The starting design was a 65-residue helical minibinder directed against a molybdopterin converting factor from Halobacteria.

Target sequence: MELELRFFATFREAVGQKEVRRTVADGLSVGDALSELEAEYDGLEGKLLEDGSIRPQLSVLKNGRDVAHMAGTDTILEDGDRLSVFPPVAGG

Starting design: HLSPSEEELVLKPILLAAIEGFAAIYYKNGDVEGSERLSRELEKVFSPELVSDIMEVAKDVVENQ

Predicted starting complex, target first:
Amino acid sequence: MELELRFFATFREAVGQKEVRRTVADGLSVGDALSELEAEYDGLEGKLLEDGSIRPQLSVLKNGRDVAHMAGTDTILEDGDRLSVFPPVAGG
Amino acid sequence: HLSPSEEELVLKPILLAAIEGFAAIYYKNGDVEGSERLSRELEKVFSPELVSDIMEVAKDVVENQ
């Protein structure tokens, strides 16, 4: 199945691209997808997951909705899903 | 004053609420003036670039209902 990934702020810089289309295994979980991204991109290593969970200050959005309000890392991805990742945000 | 990590935890709910706000105001209702007002309020807290990114992601809420 195919995912559309978007990276914002410092994560966009770490990946080198804002948008990435990625082919993944059917029925892949959000947790597995984030693990694959950490393995693929050196700048993301250790930035997304902590002890198998999404780091709490991040926003990982499946089709614009925070997966923490779904099943978190156990949330199942579907073909054509848009996964958007924001790093911890700061005010100014 | 909050520490940087405490500030990040406070700002995350605001970011998520802003996504829902742009989805409802702009993408569902077409309220351009309400959307511009929301942008100006958010720019008091977030950079203009982050507000633009929030608005972009809000489109996903409507397109994937």

The binder rested on its first and third helices. In helix 1, K12 hydrogen-bonded to the backbone of target P56 and L58 and formed a salt bridge with target D66, while L11 lay against target V89 and A90. Helix 3 covered target F8 and F86 with L50, D53 and V57, and its acidic residues paired with target R6, R12, K18 and R82. All structures and binding effects described here were computed, not measured. Each mutant was built on, and compared with, the best design so far, called the template.

## Mutant 1: P13E and V61I

This pair was predicted to tighten binding. Binder position 13 made no lasting target contact with either side chain, whereas the longer I61 kept the packing on target G64 and added R65. Either that contact or the removal of a helical proline may have helped. Both mutations entered the template.

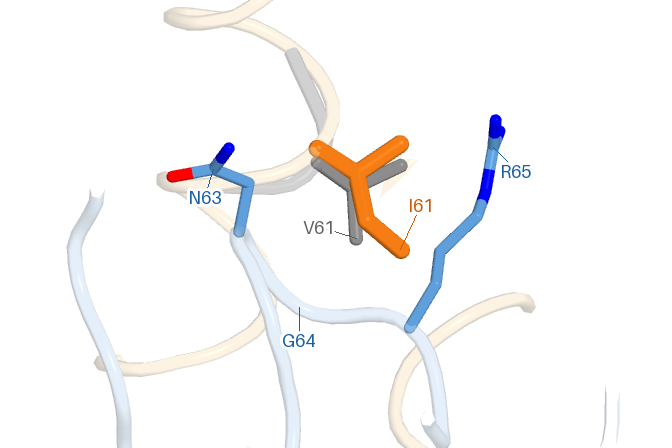
V61I beside target N63, G64 and R65, with the old side chain gray, the new one orange and target residues blue. In every panel, a dashed line is a polar contact in that particular model; only those that persist from model to model count as bonds in the text.

## Mutant 2: L15I and D53N

Much weaker binding was predicted for L15I with D53N. Binder L15 had rested on target F86, and D53 on both F8 and F86. The mutant could not be placed reliably on the target, and the pairing left the responsible mutation unclear.

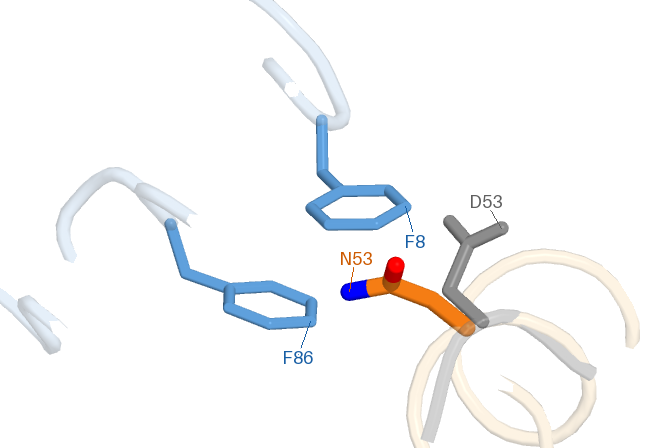
D53N near target F8 and F86, overlaid on the template's pose.

## Mutant 3: L50Q and V57A

The combination was computed to be strongly unfavorable, and no dependable binding mode emerged. Binder L50 had covered target F86 and V89, and V57 had covered F8 and F86. Making one polar and shortening the other probably stripped nonpolar cover from these aromatic rings.

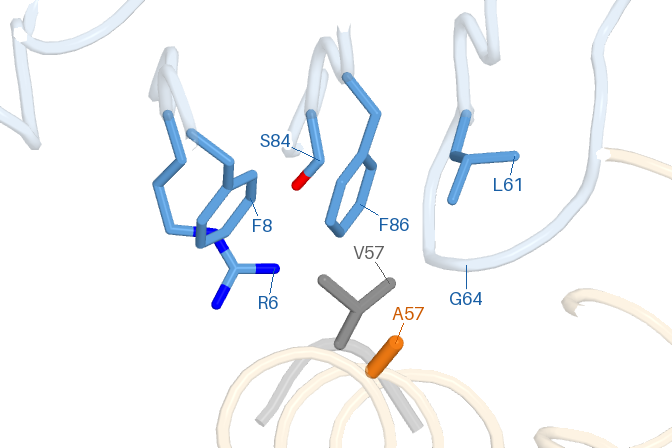
V57A near target F8, S84 and F86, overlaid on the template's pose.

## Mutant 4: D60P and I61L

With these mutations, predicted binding weakened greatly. Binder L61 still touched target G64 and R65, but P60 lost the aspartate's salt bridges to target R6 and R82. The bridges from binder E20 to target R65 and binder E63 to target R82 also disappeared. Proline may have distorted helix 3 besides removing a charge.

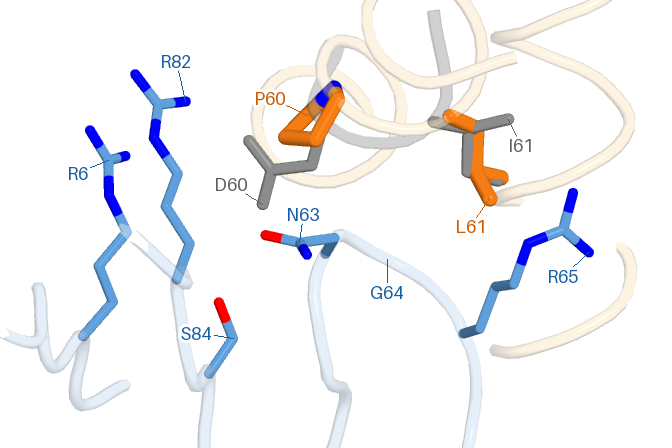
D60P and I61L among target R6, G64, R65 and R82.

## Mutant 5: L50W

The L50W mutant was predicted to bind more weakly. The tryptophan retained target F86 and V89 and reached A9 and P87, and binder F46 met target V89, but binder E20 lost its salt bridge to target R65. The bulky ring may have shifted the binder at a cost exceeding the added packing.

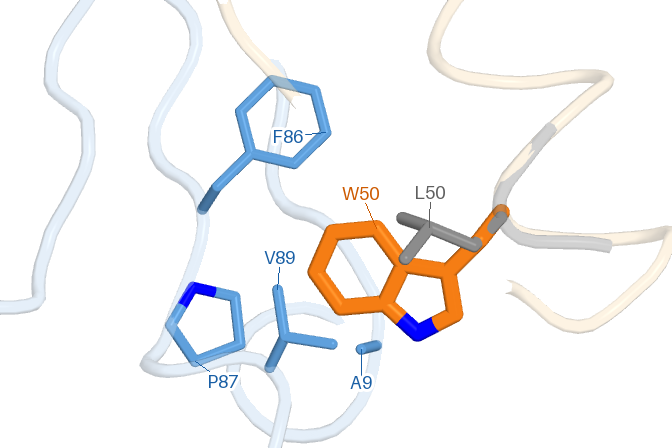
L50W against target A9, F86, P87 and V89.

## Mutant 6: E20I and I61V

Together, E20I and I61V were computed to be highly unfavorable, leaving the binder's placement uncertain. Binder E20 had paired with target R65, and I61 had packed on G64 and R65. Both mutations thus plausibly loosened the hold on the same arginine.

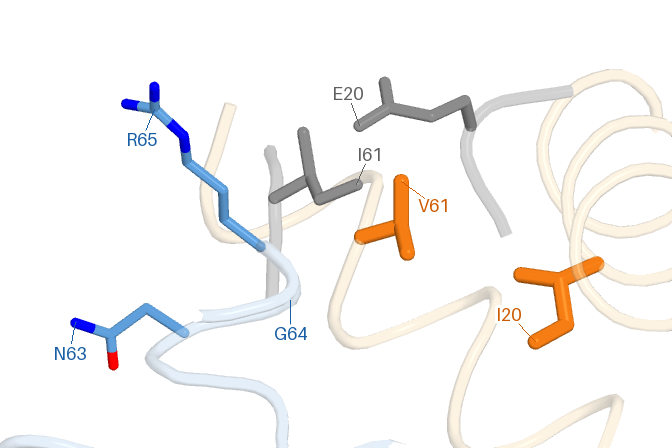
I61V and E20I near target N63, G64 and R65.

## Mutant 7: D53N

Alone, D53N was predicted to weaken binding sharply, again without a reliable pose. It could therefore account for mutant 2, leaving the effect of L15I unknown. Binder D53 had only packed against target F8 and F86, so its contacts did not explain why a similarly sized amide cost so much.

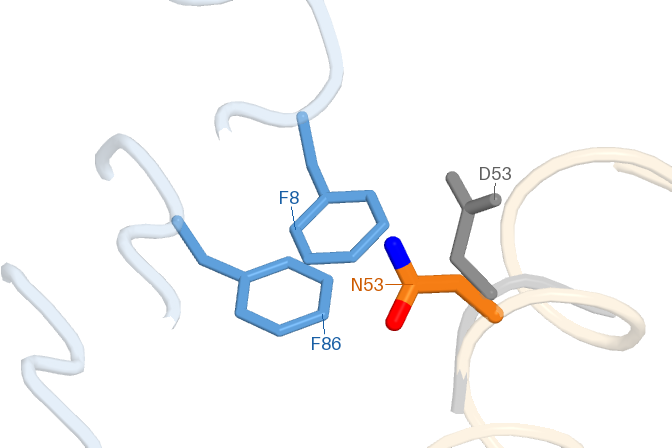
D53N beside target F8 and F86, overlaid on the template's pose.

## Mutant 8: L11K

Tighter binding was predicted for L11K. The leucine had lain along target V89, A90 and G91; the lysine kept V89 and hydrogen-bonded to the A90 backbone. A long chain with a polar tip appears to suit this loop. Binder F46 also gained target V89, and binder V57 gained target S84. K11 was carried forward.

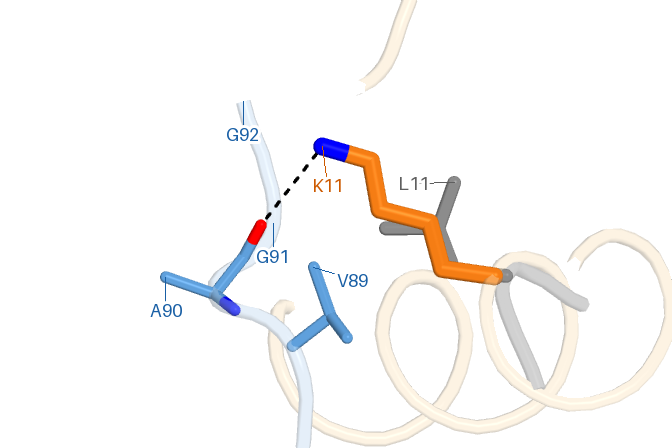
L11K along target V89, A90, G91 and G92.

## Mutant 9: K11Q

Replacing that lysine with glutamine was computed to be unfavorable. Binder Q11 still touched target V89, but the hydrogen bond to A90 was gone, as was the contact of binder V57 with target S84. Polarity alone seemed insufficient, suggesting that lysine's reach or charge mattered.

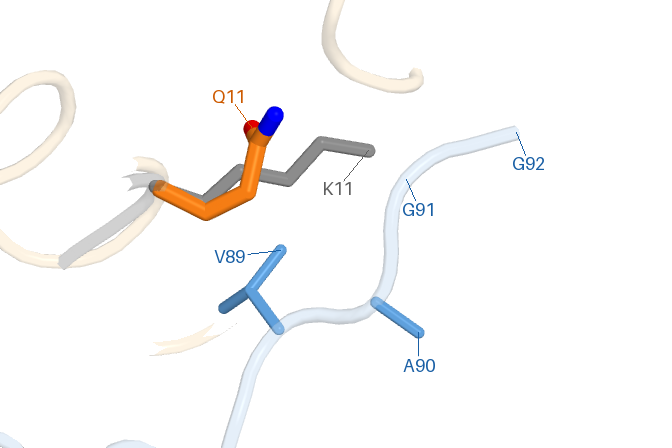
K11Q beside target V89, A90, G91 and G92.

## Mutant 10: N64T

N64T left predicted binding essentially unchanged. The threonine kept the packing on target N63 without the asparagine's hydrogen bond, while binder E63 added packing on target R82. The bond was either of little value or compensated, and the template kept N64.

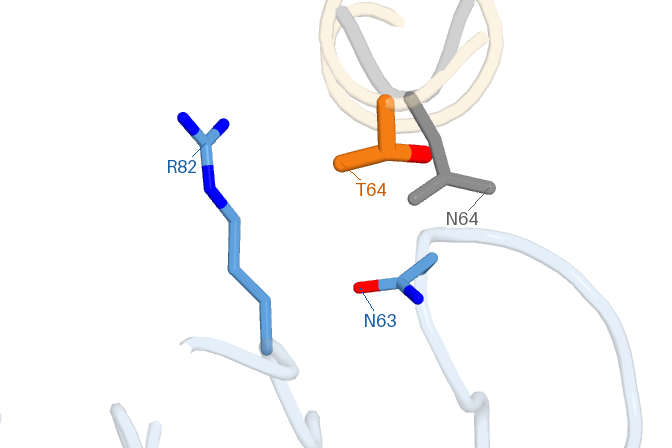
N64T near target N63 and R82.

## Mutant 11: D60R

The D60R mutant was predicted to bind far more weakly and had no well-defined position on the target. Binder D60 had bridged target R6 and R82, so an arginine there probably turned attraction into repulsion.

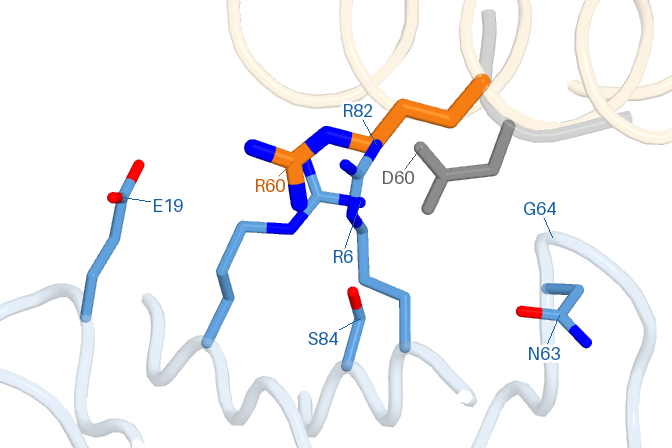
D60R near target R6, N63 and R82, overlaid on the template's pose.

## Mutant 12: E20Y and I61V

This double mutant was predicted to bind more weakly. Binder Y20 only grazed target G64 and R65, with no salt bridge, and V61 retained G64 but lost R65. Since mutant 6 also carried V61, tyrosine appeared less damaging than isoleucine at position 20.

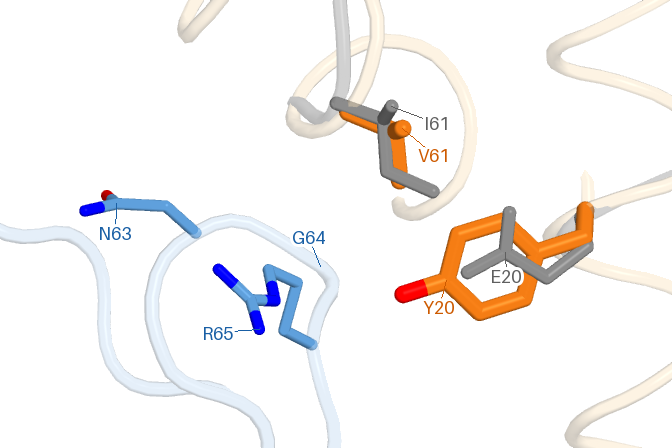
I61V and E20Y facing target N63, G64 and R65.

## Mutant 13: E7I and E63D

E7I with E63D was computed to be favorable. Binder I7 packed on target G91 as the glutamate had, and binder D63 preserved the salt bridge with target R82. The unchanged contacts offered no explanation, and neither mutation could be credited separately. Both joined the template.

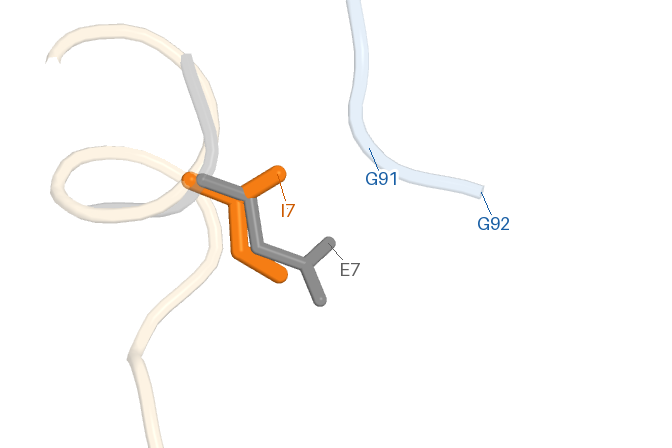
E7I beside target G91 and G92.

## Mutant 14: S5D and L16F

A large loss of binding was predicted for this pair. Binder position 5 remained in marginal contact with target Q57, while F16 extended from target D66 to S59 and L61. Binder E8 gained a hydrogen bond to the target A90 backbone, but binder I7, E8 and L9 lost target G91, P88 and P56, respectively. The larger ring may have displaced helix 1.

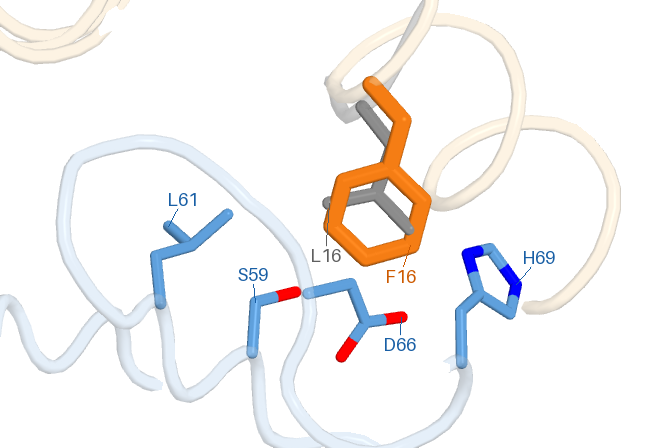
L16F among target S59, L61, D66 and H69.

## Mutant 15: L15T and F46Y

These mutations were computed to be very unfavorable, and no convincing complex was obtained. Binder L15 had packed on target F86, and F46, in a binder loop, on target V89. Each mutation brought a hydroxyl to a nonpolar contact, and either could have been responsible.

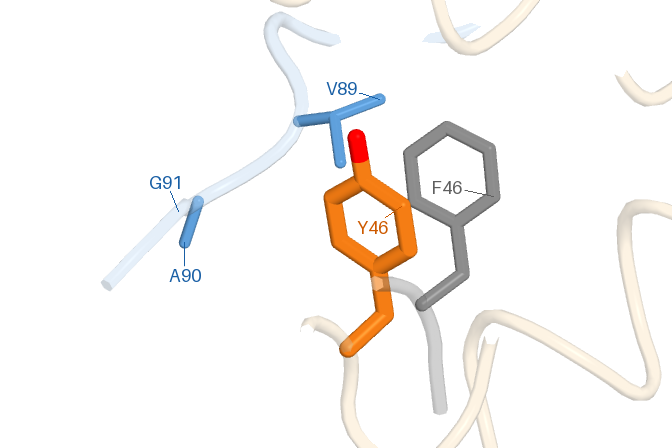
F46Y near target V89, A90 and G91.

## Mutant 16: I54F and D60N

Predicted binding weakened with I54F and D60N. Binder F54 packed on target F86, which the isoleucine had only brushed, while binder D53 left that ring and paired with target K18. Binder N60 hydrogen-bonded to target R82 but lost the salt bridges to R6 and R82. The missing charge was a likely cause, although F54 may have contributed.

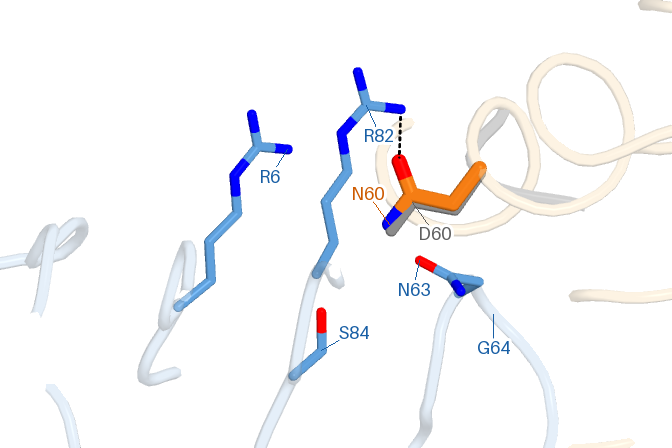
D60N near target R6, N63 and R82.

## Mutant 17: I7V and I61Q

The computed effect of this pair was neutral, and the template was retained. Binder V7 still touched target G91. Binder Q61 kept target G64 and R65 and hydrogen-bonded to the G64 backbone, while binder I19 gained target L61. Position 61 may therefore accept a polar side chain that reaches R65.

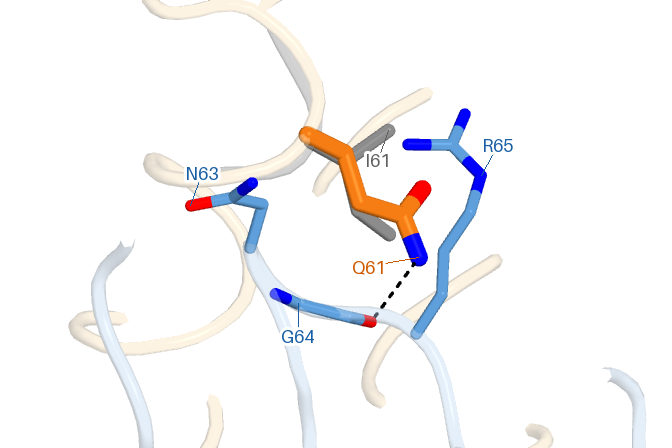
I61Q against target N63, G64 and R65.

## The final design and the target's preferences

Mutant 13 was the best design overall, carrying E7I, L11K, P13E, V61I and E63D. It was predicted to bind far more tightly than the starting design, with a confidently modelled interface.

Final design: HLSPSEIELVKKEILLAAIEGFAAIYYKNGDVEGSERLSRELEKVFSPELVSDIMEVAKDIVDNQ

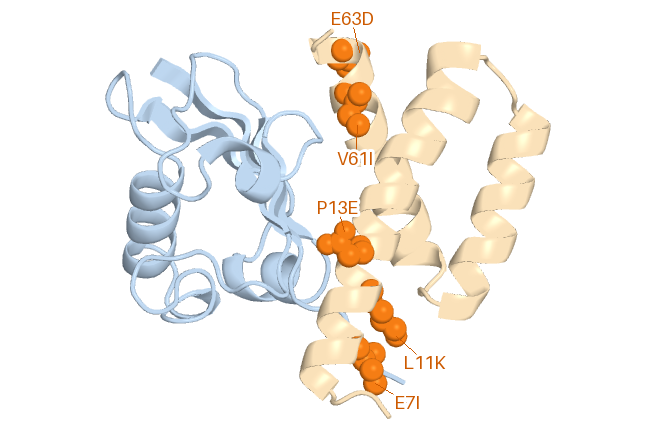
The final complex, with the target pale blue, the binder pale orange and side chains that differ from the start as orange spheres.

The predictions favored a nonpolar center over target F8, F86 and V89, supplied by binder L15, F46, L50 and V57, with aspartate retained at binder position 53. Around it, they favored acidic side chains facing the target's arginines, most clearly binder D60 between R6 and R82 and probably binder E20 at R65. Lysine was preferred at binder position 11, where it reached the target A90 backbone, and position 61 seemed to need enough length to reach target R65. Binder positions 7 and 64 appeared more tolerant, while K12, E49 and E56 made polar contacts but were never varied.

The predictions argued against arginine at binder position 60, asparagine at 53, glutamine at 11 and tryptophan at 50. On the weaker evidence of paired mutations, they also disfavored proline or asparagine at 60, phenylalanine at 16, and smaller or more polar residues in the nonpolar center.